An aspartate on a helix of the target, a DUF5133 domain-containing protein from Streptomyces, draws a cluster of hydrogen bonds from the CDR2 loop of a nanobody. All structures and binding effects described here come from computation, and none has been measured.

Target sequence: MLMPNETVITDVLRSYRVQESRMLRDPSDPESRARFQDAAYTLCVLMGRRTPLEAARLAERHLAALRDREGHATTTGEDIVQEPARS

Starting nanobody: EVQLVESGGGLVQPGGSLRLSCAASGFDFEKHIMSWVRQAPGKGLEWVATILAFSGITYYVDSVKGRFTISRDNAKKSLYLQMNSLRAEDTAVYYCARTPLVNLAGFDFGHFDHRGQGTLVTVSS

Folding the sequences together gives this model.
């Protein structure tokens, strides 16, 4: 499995957390819901998981693992996540 | 009341093209992620394509990438599927579907909160 670039994971997870917070503060606002739905879907596709909660957990674990690197520079070429939908 | 009405299906030869339309009413169309799903004769539902509500980012099942294009017109409350280079395997009833967030987890198509009656696409020599 090709893992996405850590910058992309960071940006998508942050967007998800921001939109989640905004939606929870005003759950009746349709625009906040739409923005949250988009961010949640994007995170799920990026991480290859079925739920936003599992996608967020995987993203957090991946980023934590990268911060725990011990003396290694992680060099990633262009990593493209291809997550086909399942029928 | 939520309504989704598909149209544009028909009989077409392999290699041909069709454009499906879906007219939406009864909800804030522009605020919902929308998808096309299909059901081939005797088979279960297959997810085909999704378009996001805010960003407009699109996703496709591998078997249709490069051939199908999902789009939406929020002012007209309409969803579209442009289908090019059609194959016999694309024969199915195509449904426009509203995709709630809970049922988008893992891209599982067993749970759409609303879909239309479908439009039949037959690809045959």

Numbering runs sequentially along each chain, without an antibody scheme. The aspartate, target D38, is held by binder A53, F54 and S55. Nearby, target Y41 lies among binder I33, T50, L52, Y59 and F107. Each variant is made from and compared with the baseline, the best design so far, and its replacements are kept only if it proves superior.

Q: What do I33V and Y59G do to the starting design?

A: Predicted binding is reduced. Binder I33 rests against target Q37 and Y41, and binder Y59 against target Y41 and V45. Shrinking both probably uncovers the target's tyrosine, although the variant cannot be placed reliably.

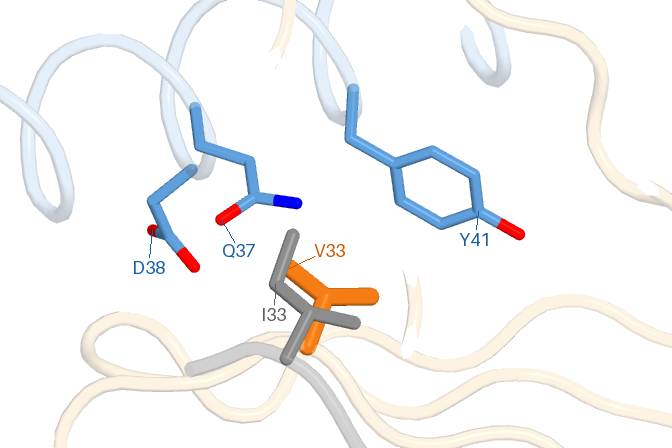
I33V is shown with the old side chain in gray, the new one in orange, and target Q37, D38 and Y41 in blue. Dashes in these pictures mark polar contacts in a single prediction; only those that persist from model to model count as bonds in the text.

Q: How do D28K, L52I and Y59R fare?

A: The predicted effect is negative. Binder D28 has no stable contact, whereas L52 and Y59 both meet target Y41. Disturbing that pair may be the cost, but the new binding geometry is uncertain.

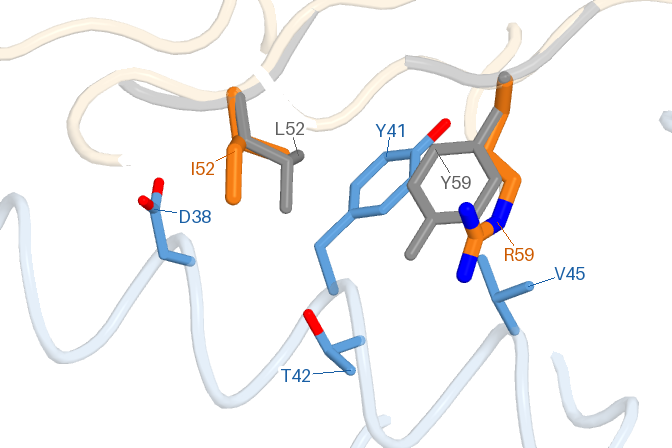
Y59R and L52I are overlaid on the baseline pose beside target D38, Y41, T42 and V45.

Q: What follows from K31D, L52F and L101D?

A: The combination is computed to be unfavorable. The original residues contact target P30 and A34, D38 and Y41, and Q37, respectively. With no dependable pose, the added charges cannot be separated from the bulkier ring.

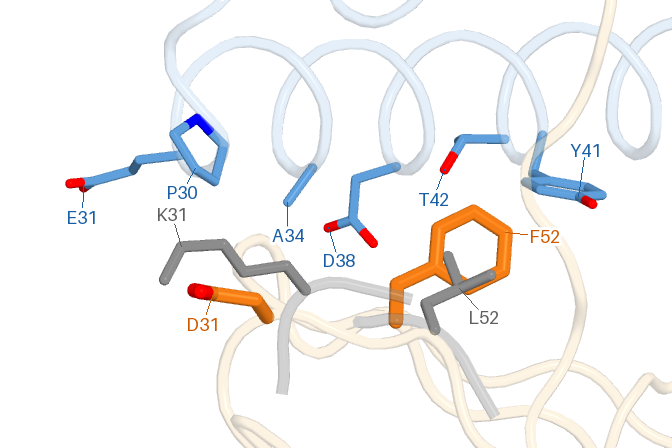
L52F and K31D appear with target P30, E31, A34, D38 and Y41.

Q: What about Y59D, L104V and G106L?

A: They are predicted to be deleterious, and the docking is unresolved. Binder L104 and G106 have no consistent contacts to lose, so one suspect is the exchange of a ring for a charge beside target Y41 and V45.

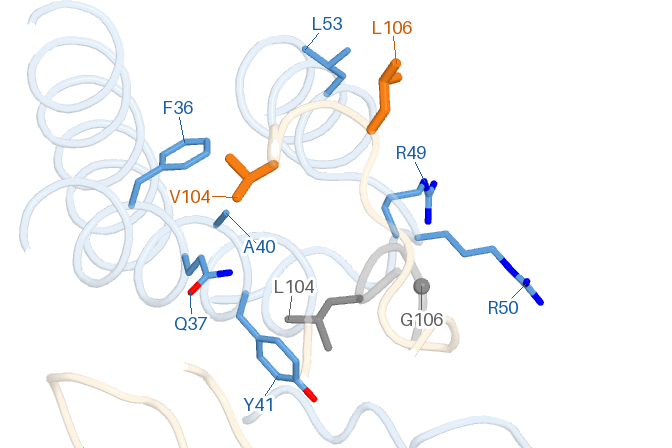
L104V and G106L are superposed on the baseline pose near target F36, Q37, Y41 and R50.

Q: What happens with H32Y and L101M?

A: Predicted binding is essentially unchanged, so the baseline stays. Binder residue 32 grazes target Q37 either way. Methionine trades leucine's packing against Q37 for light contact with target R33 and Q37, while binder V102 gains a backbone hydrogen bond to Q37.

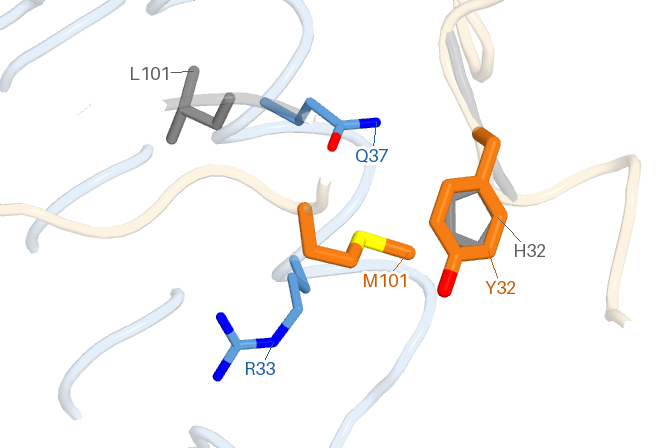
L101M and H32Y are drawn by target R33 and Q37, with the old binder fitted to the new pose.

Q: How does the design respond to K31F and F54L?

A: Predicted binding is greatly improved, and both replacements enter the baseline. Binder F31 keeps lysine's contacts with target P30 and A34 and adds E31. Binder L54 shifts its packing from target R35 and D38 to A34 and R35, retaining the backbone hydrogen bond to D38. Nonpolar cover plausibly suits the proline and alanine, though neither replacement can be credited alone.

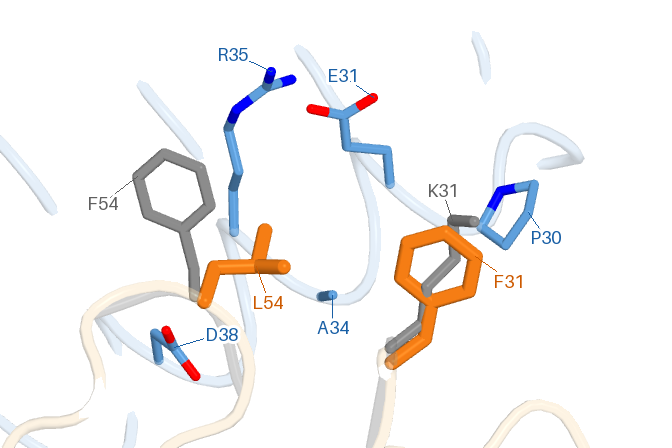
F54L and K31F face target P30, E31, A34, R35 and D38.

Q: What is the effect of L54S, F107I and D108Y?

A: The variant is inferior by the score. Serine gives up contact with target A34, and isoleucine makes only glancing contacts where binder F107 sits against target Y41, C44 and P52. Tyrosine reaches target R50 but cannot reproduce the aspartate's salt bridge.

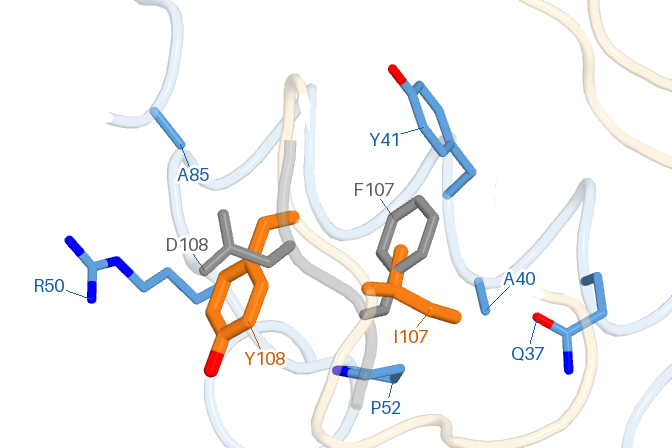
F107I and D108Y are seen near target Y41, R50 and P52, with the old binder aligned to the new pose.

Q: Where do S55Y and L101S lead?

A: Predicted binding is reduced. Tyrosine only brushes target D38, losing serine's hydrogen bonds, which probably matter to a carboxylate. Binder S101 merely skims target R33 and Q37, and binder L104 loses contact with target F36.

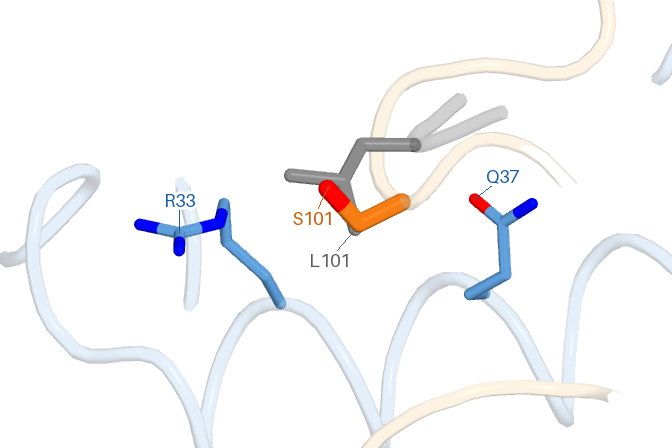
L101S is shown beside target R33 and Q37.

Q: How do F31M, S55F and Y59M compare with the baseline?

A: The predicted effect is strongly negative. No reliable pose emerges, but the binder loses the rings that cover target P30 and Y41, and phenylalanine has no hydroxyl to offer target D38.

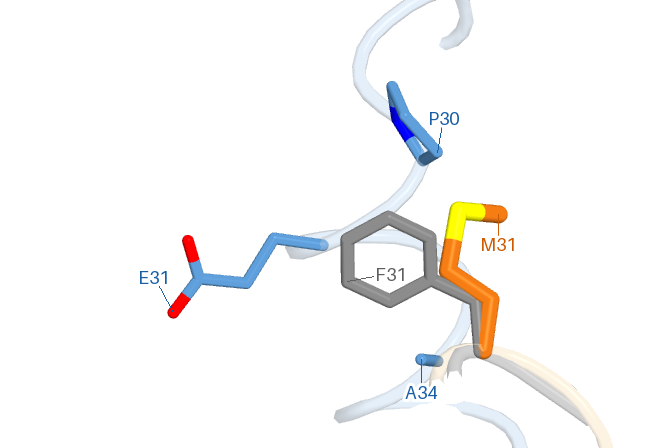
F31M is overlaid on the baseline pose at target P30, E31 and A34.

Q: What results from H32Y, S55T and L101M?

A: The set is predicted to be beneficial and joins the baseline. Threonine preserves the hydrogen bonds to target D38 and adds packing, presumably through its methyl group. Methionine reaches target R33 as well as Q37, which the new tyrosine grazes.

The pose shifts: binder F31 gains a backbone hydrogen bond to target Q37, and binder L104 meets target L24. Binder F109 exchanges target V45 for A40, while binder F107 leaves target Y41 and C44. The earlier neutrality of H32Y with L101M points toward S55T, but that was on another baseline.

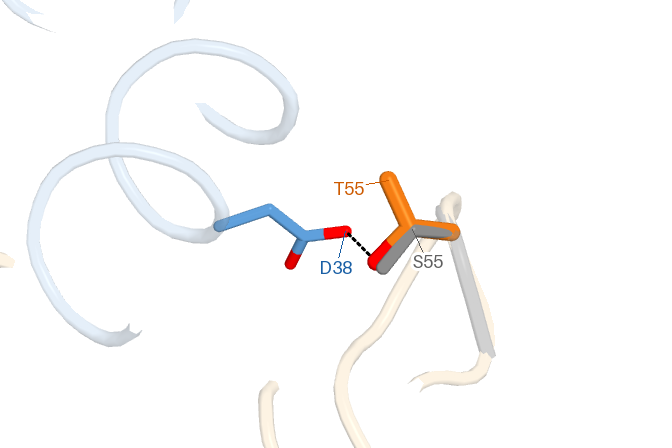
S55T appears beside target D38, with the old binder superposed on the new pose.

Q: What do F31K, T55S and H111A bring?

A: Predicted binding is sharply reduced. Lysine forms a salt bridge with target E31 but abandons P30, and serine keeps only the backbone bond to target D38. Alanine drops faint contacts with target A85 and R86, and binder V102 loses its bond to target Q37.

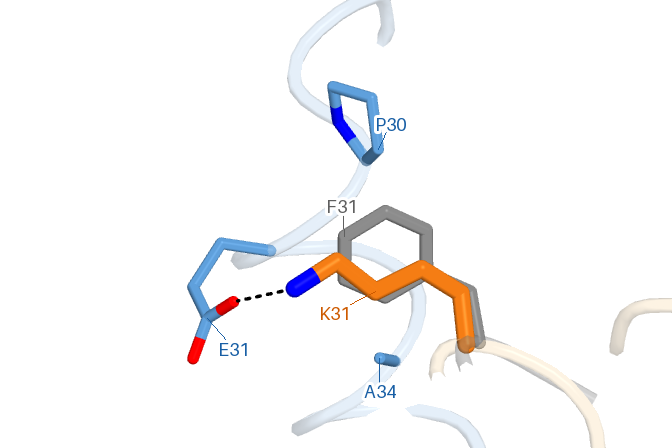
F31K is drawn with target P30, E31 and A34.

Q: How does a variant with F31Y, L52K and Y59P perform?

A: It is computed to be highly unfavorable. Lysine adds a hydrogen bond to target T42, but proline misses target V45, and binder residue 31 loses its backbone bond to target Q37. Binder T55 also loses its side-chain hold on target D38, suggesting a disturbed CDR2.

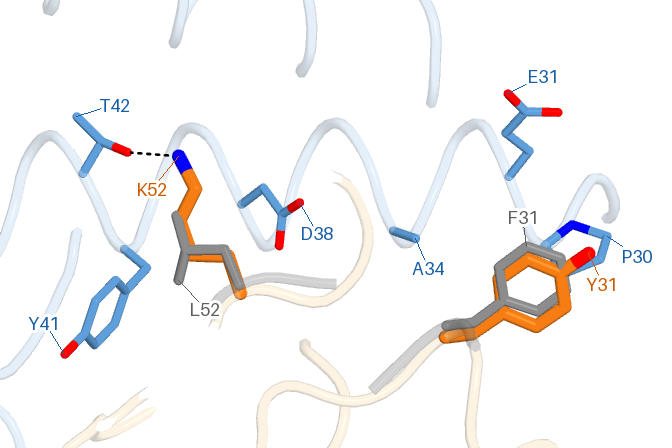
F31Y and L52K appear among target P30, E31, A34, D38, Y41 and T42.

Q: What comes of L54F and F107Y?

A: The predicted effect is negative. Binder residue 107 skims target R50, T51 and P52 either way. Binder F54 trades target A34 for E31, and binder T55 loses its packing against target D38, so the ring at 54 may fit less well than leucine.

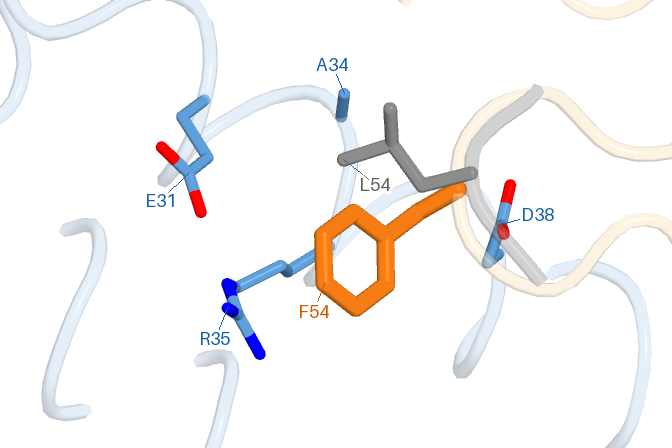
L54F is shown with target E31, A34, R35 and D38.

Q: And F31K, T55S and M101E together?

A: They are predicted to be strongly deleterious, despite salt bridges from lysine to target E31 and from glutamate to target R33. Binder residue 55 retains only its backbone bond to target D38, and binder residues 31, 101 and 102 lose interactions with target Q37. The ion pairs apparently cannot repay these losses.

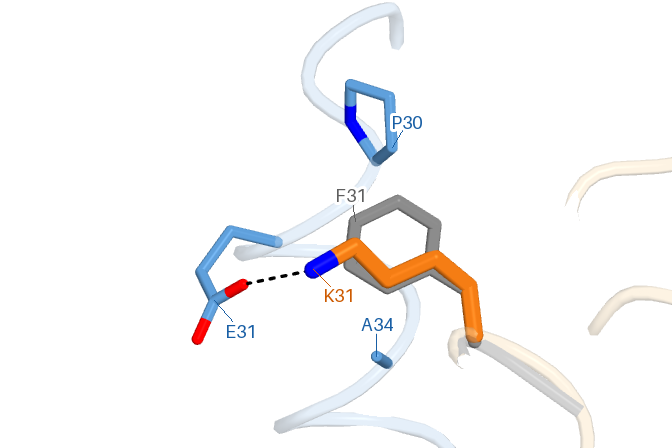
F31K is viewed against target P30, E31 and A34.

Q: What happens with L52R, P100H and F107E?

A: This variant is far inferior by the score and has no trustworthy pose. Binder P100 and F107 make only marginal contacts, whereas L52 nestles against target D38 and Y41. Arginine may fit poorly there, or removing proline may reshape CDR3.

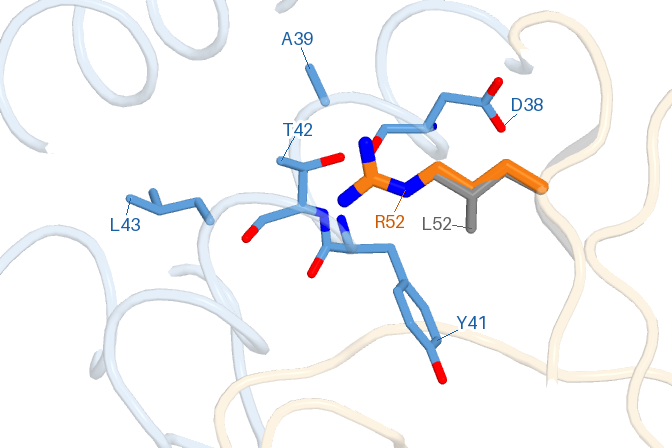
L52R is placed on the baseline pose near target D38, Y41 and T42.

Q: How do L54R and D108N fare?

A: Predicted binding is improved, and both are carried forward. Arginine retains leucine's contacts with target A34, R35 and D38 and adds a salt bridge to E31. That gain may outweigh the nearby positive charge of target R35. Asparagine surrenders the salt bridge to target R50, only brushing R50 and T51, so its contacts explain no benefit.

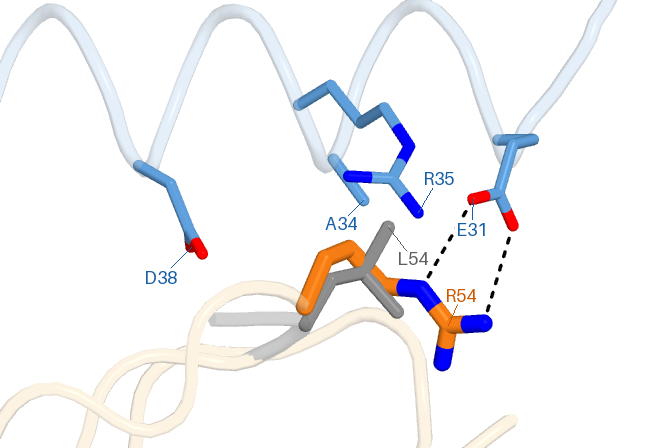
L54R is drawn among target E31, A34, R35 and D38.

Q: What follows from R54F, M101L and F107Y?

A: The predicted effect is strongly negative. Phenylalanine loses the bridge to target E31 and the contact with A34, and binder T55 again loses packing against target D38. Leucine still meets target R33, and tyrosine adds target Q37 to P52, making R54F the likeliest cause.

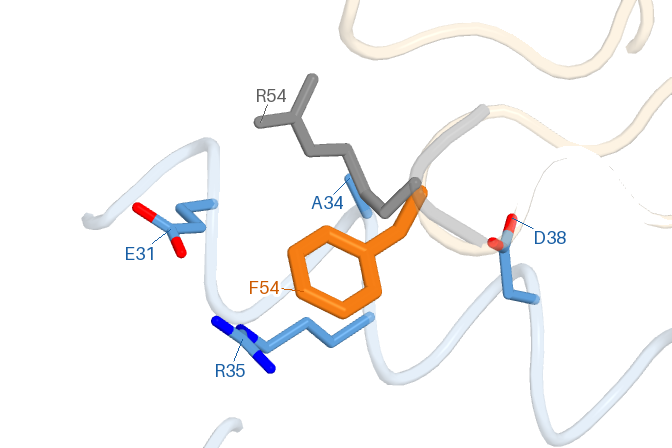
R54F appears beside target E31, A34, R35 and D38.

Q: What do R54F and F109V do?

A: Predicted binding is greatly reduced. The same losses recur at binder positions 54 and 55. Valine keeps contacts with target Y41, C44 and R50, including the backbone hydrogen bond to R50, but no longer reaches V45. Either replacement could contribute.

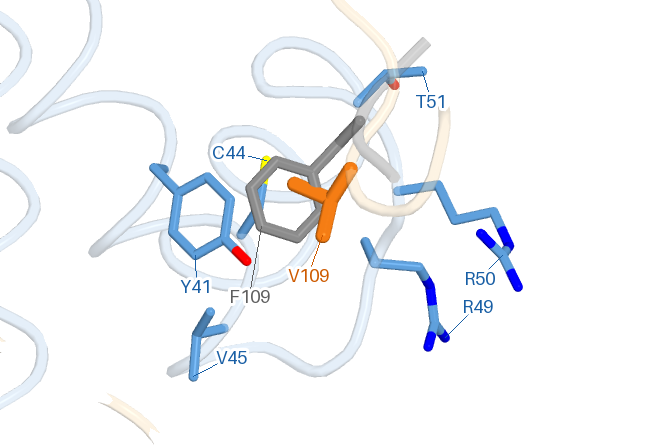
F109V is shown with target Y41, C44, V45 and R50.

The best design overall carries K31F, H32Y, F54R, S55T, L101M and D108N. Its predicted binding is greatly improved over the start, and its interface is modelled with confidence.

Final nanobody: EVQLVESGGGLVQPGGSLRLSCAASGFDFEFYIMSWVRQAPGKGLEWVATILARTGITYYVDSVKGRFTISRDNAKKSLYLQMNSLRAEDTAVYYCARTPMVNLAGFNFGHFDHRGQGTLVTVSS

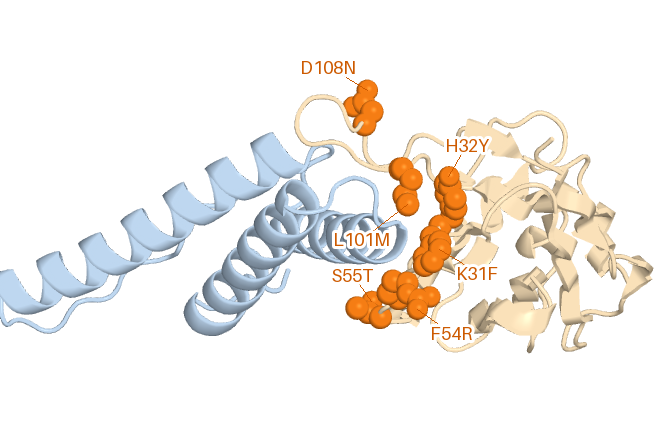
The final complex shows the target in pale blue and the binder in pale orange, with side chains that differ from the start as orange spheres.

The predictions favor a binder that holds target D38 through the backbone of positions 53 to 55 and a small hydroxyl side chain at 55, preferably threonine. They also favor phenylalanine at binder 31, over target P30 and A34, and arginine at binder 54, which packs along the helix while pairing with target E31. Target Y41 is best left surrounded by binder I33, T50, L52, Y59 and F109. In CDR3, nonpolar M101, V102 and L104 extend the interface across target R33, F36, Q37, M23 and L24.

Because replacements come in groups, these preferences are inferences. The predictions discourage rings at binder 54 or 55, disturbing binder L52 or Y59, and accepting a salt bridge at the expense of close packing and hydrogen bonds.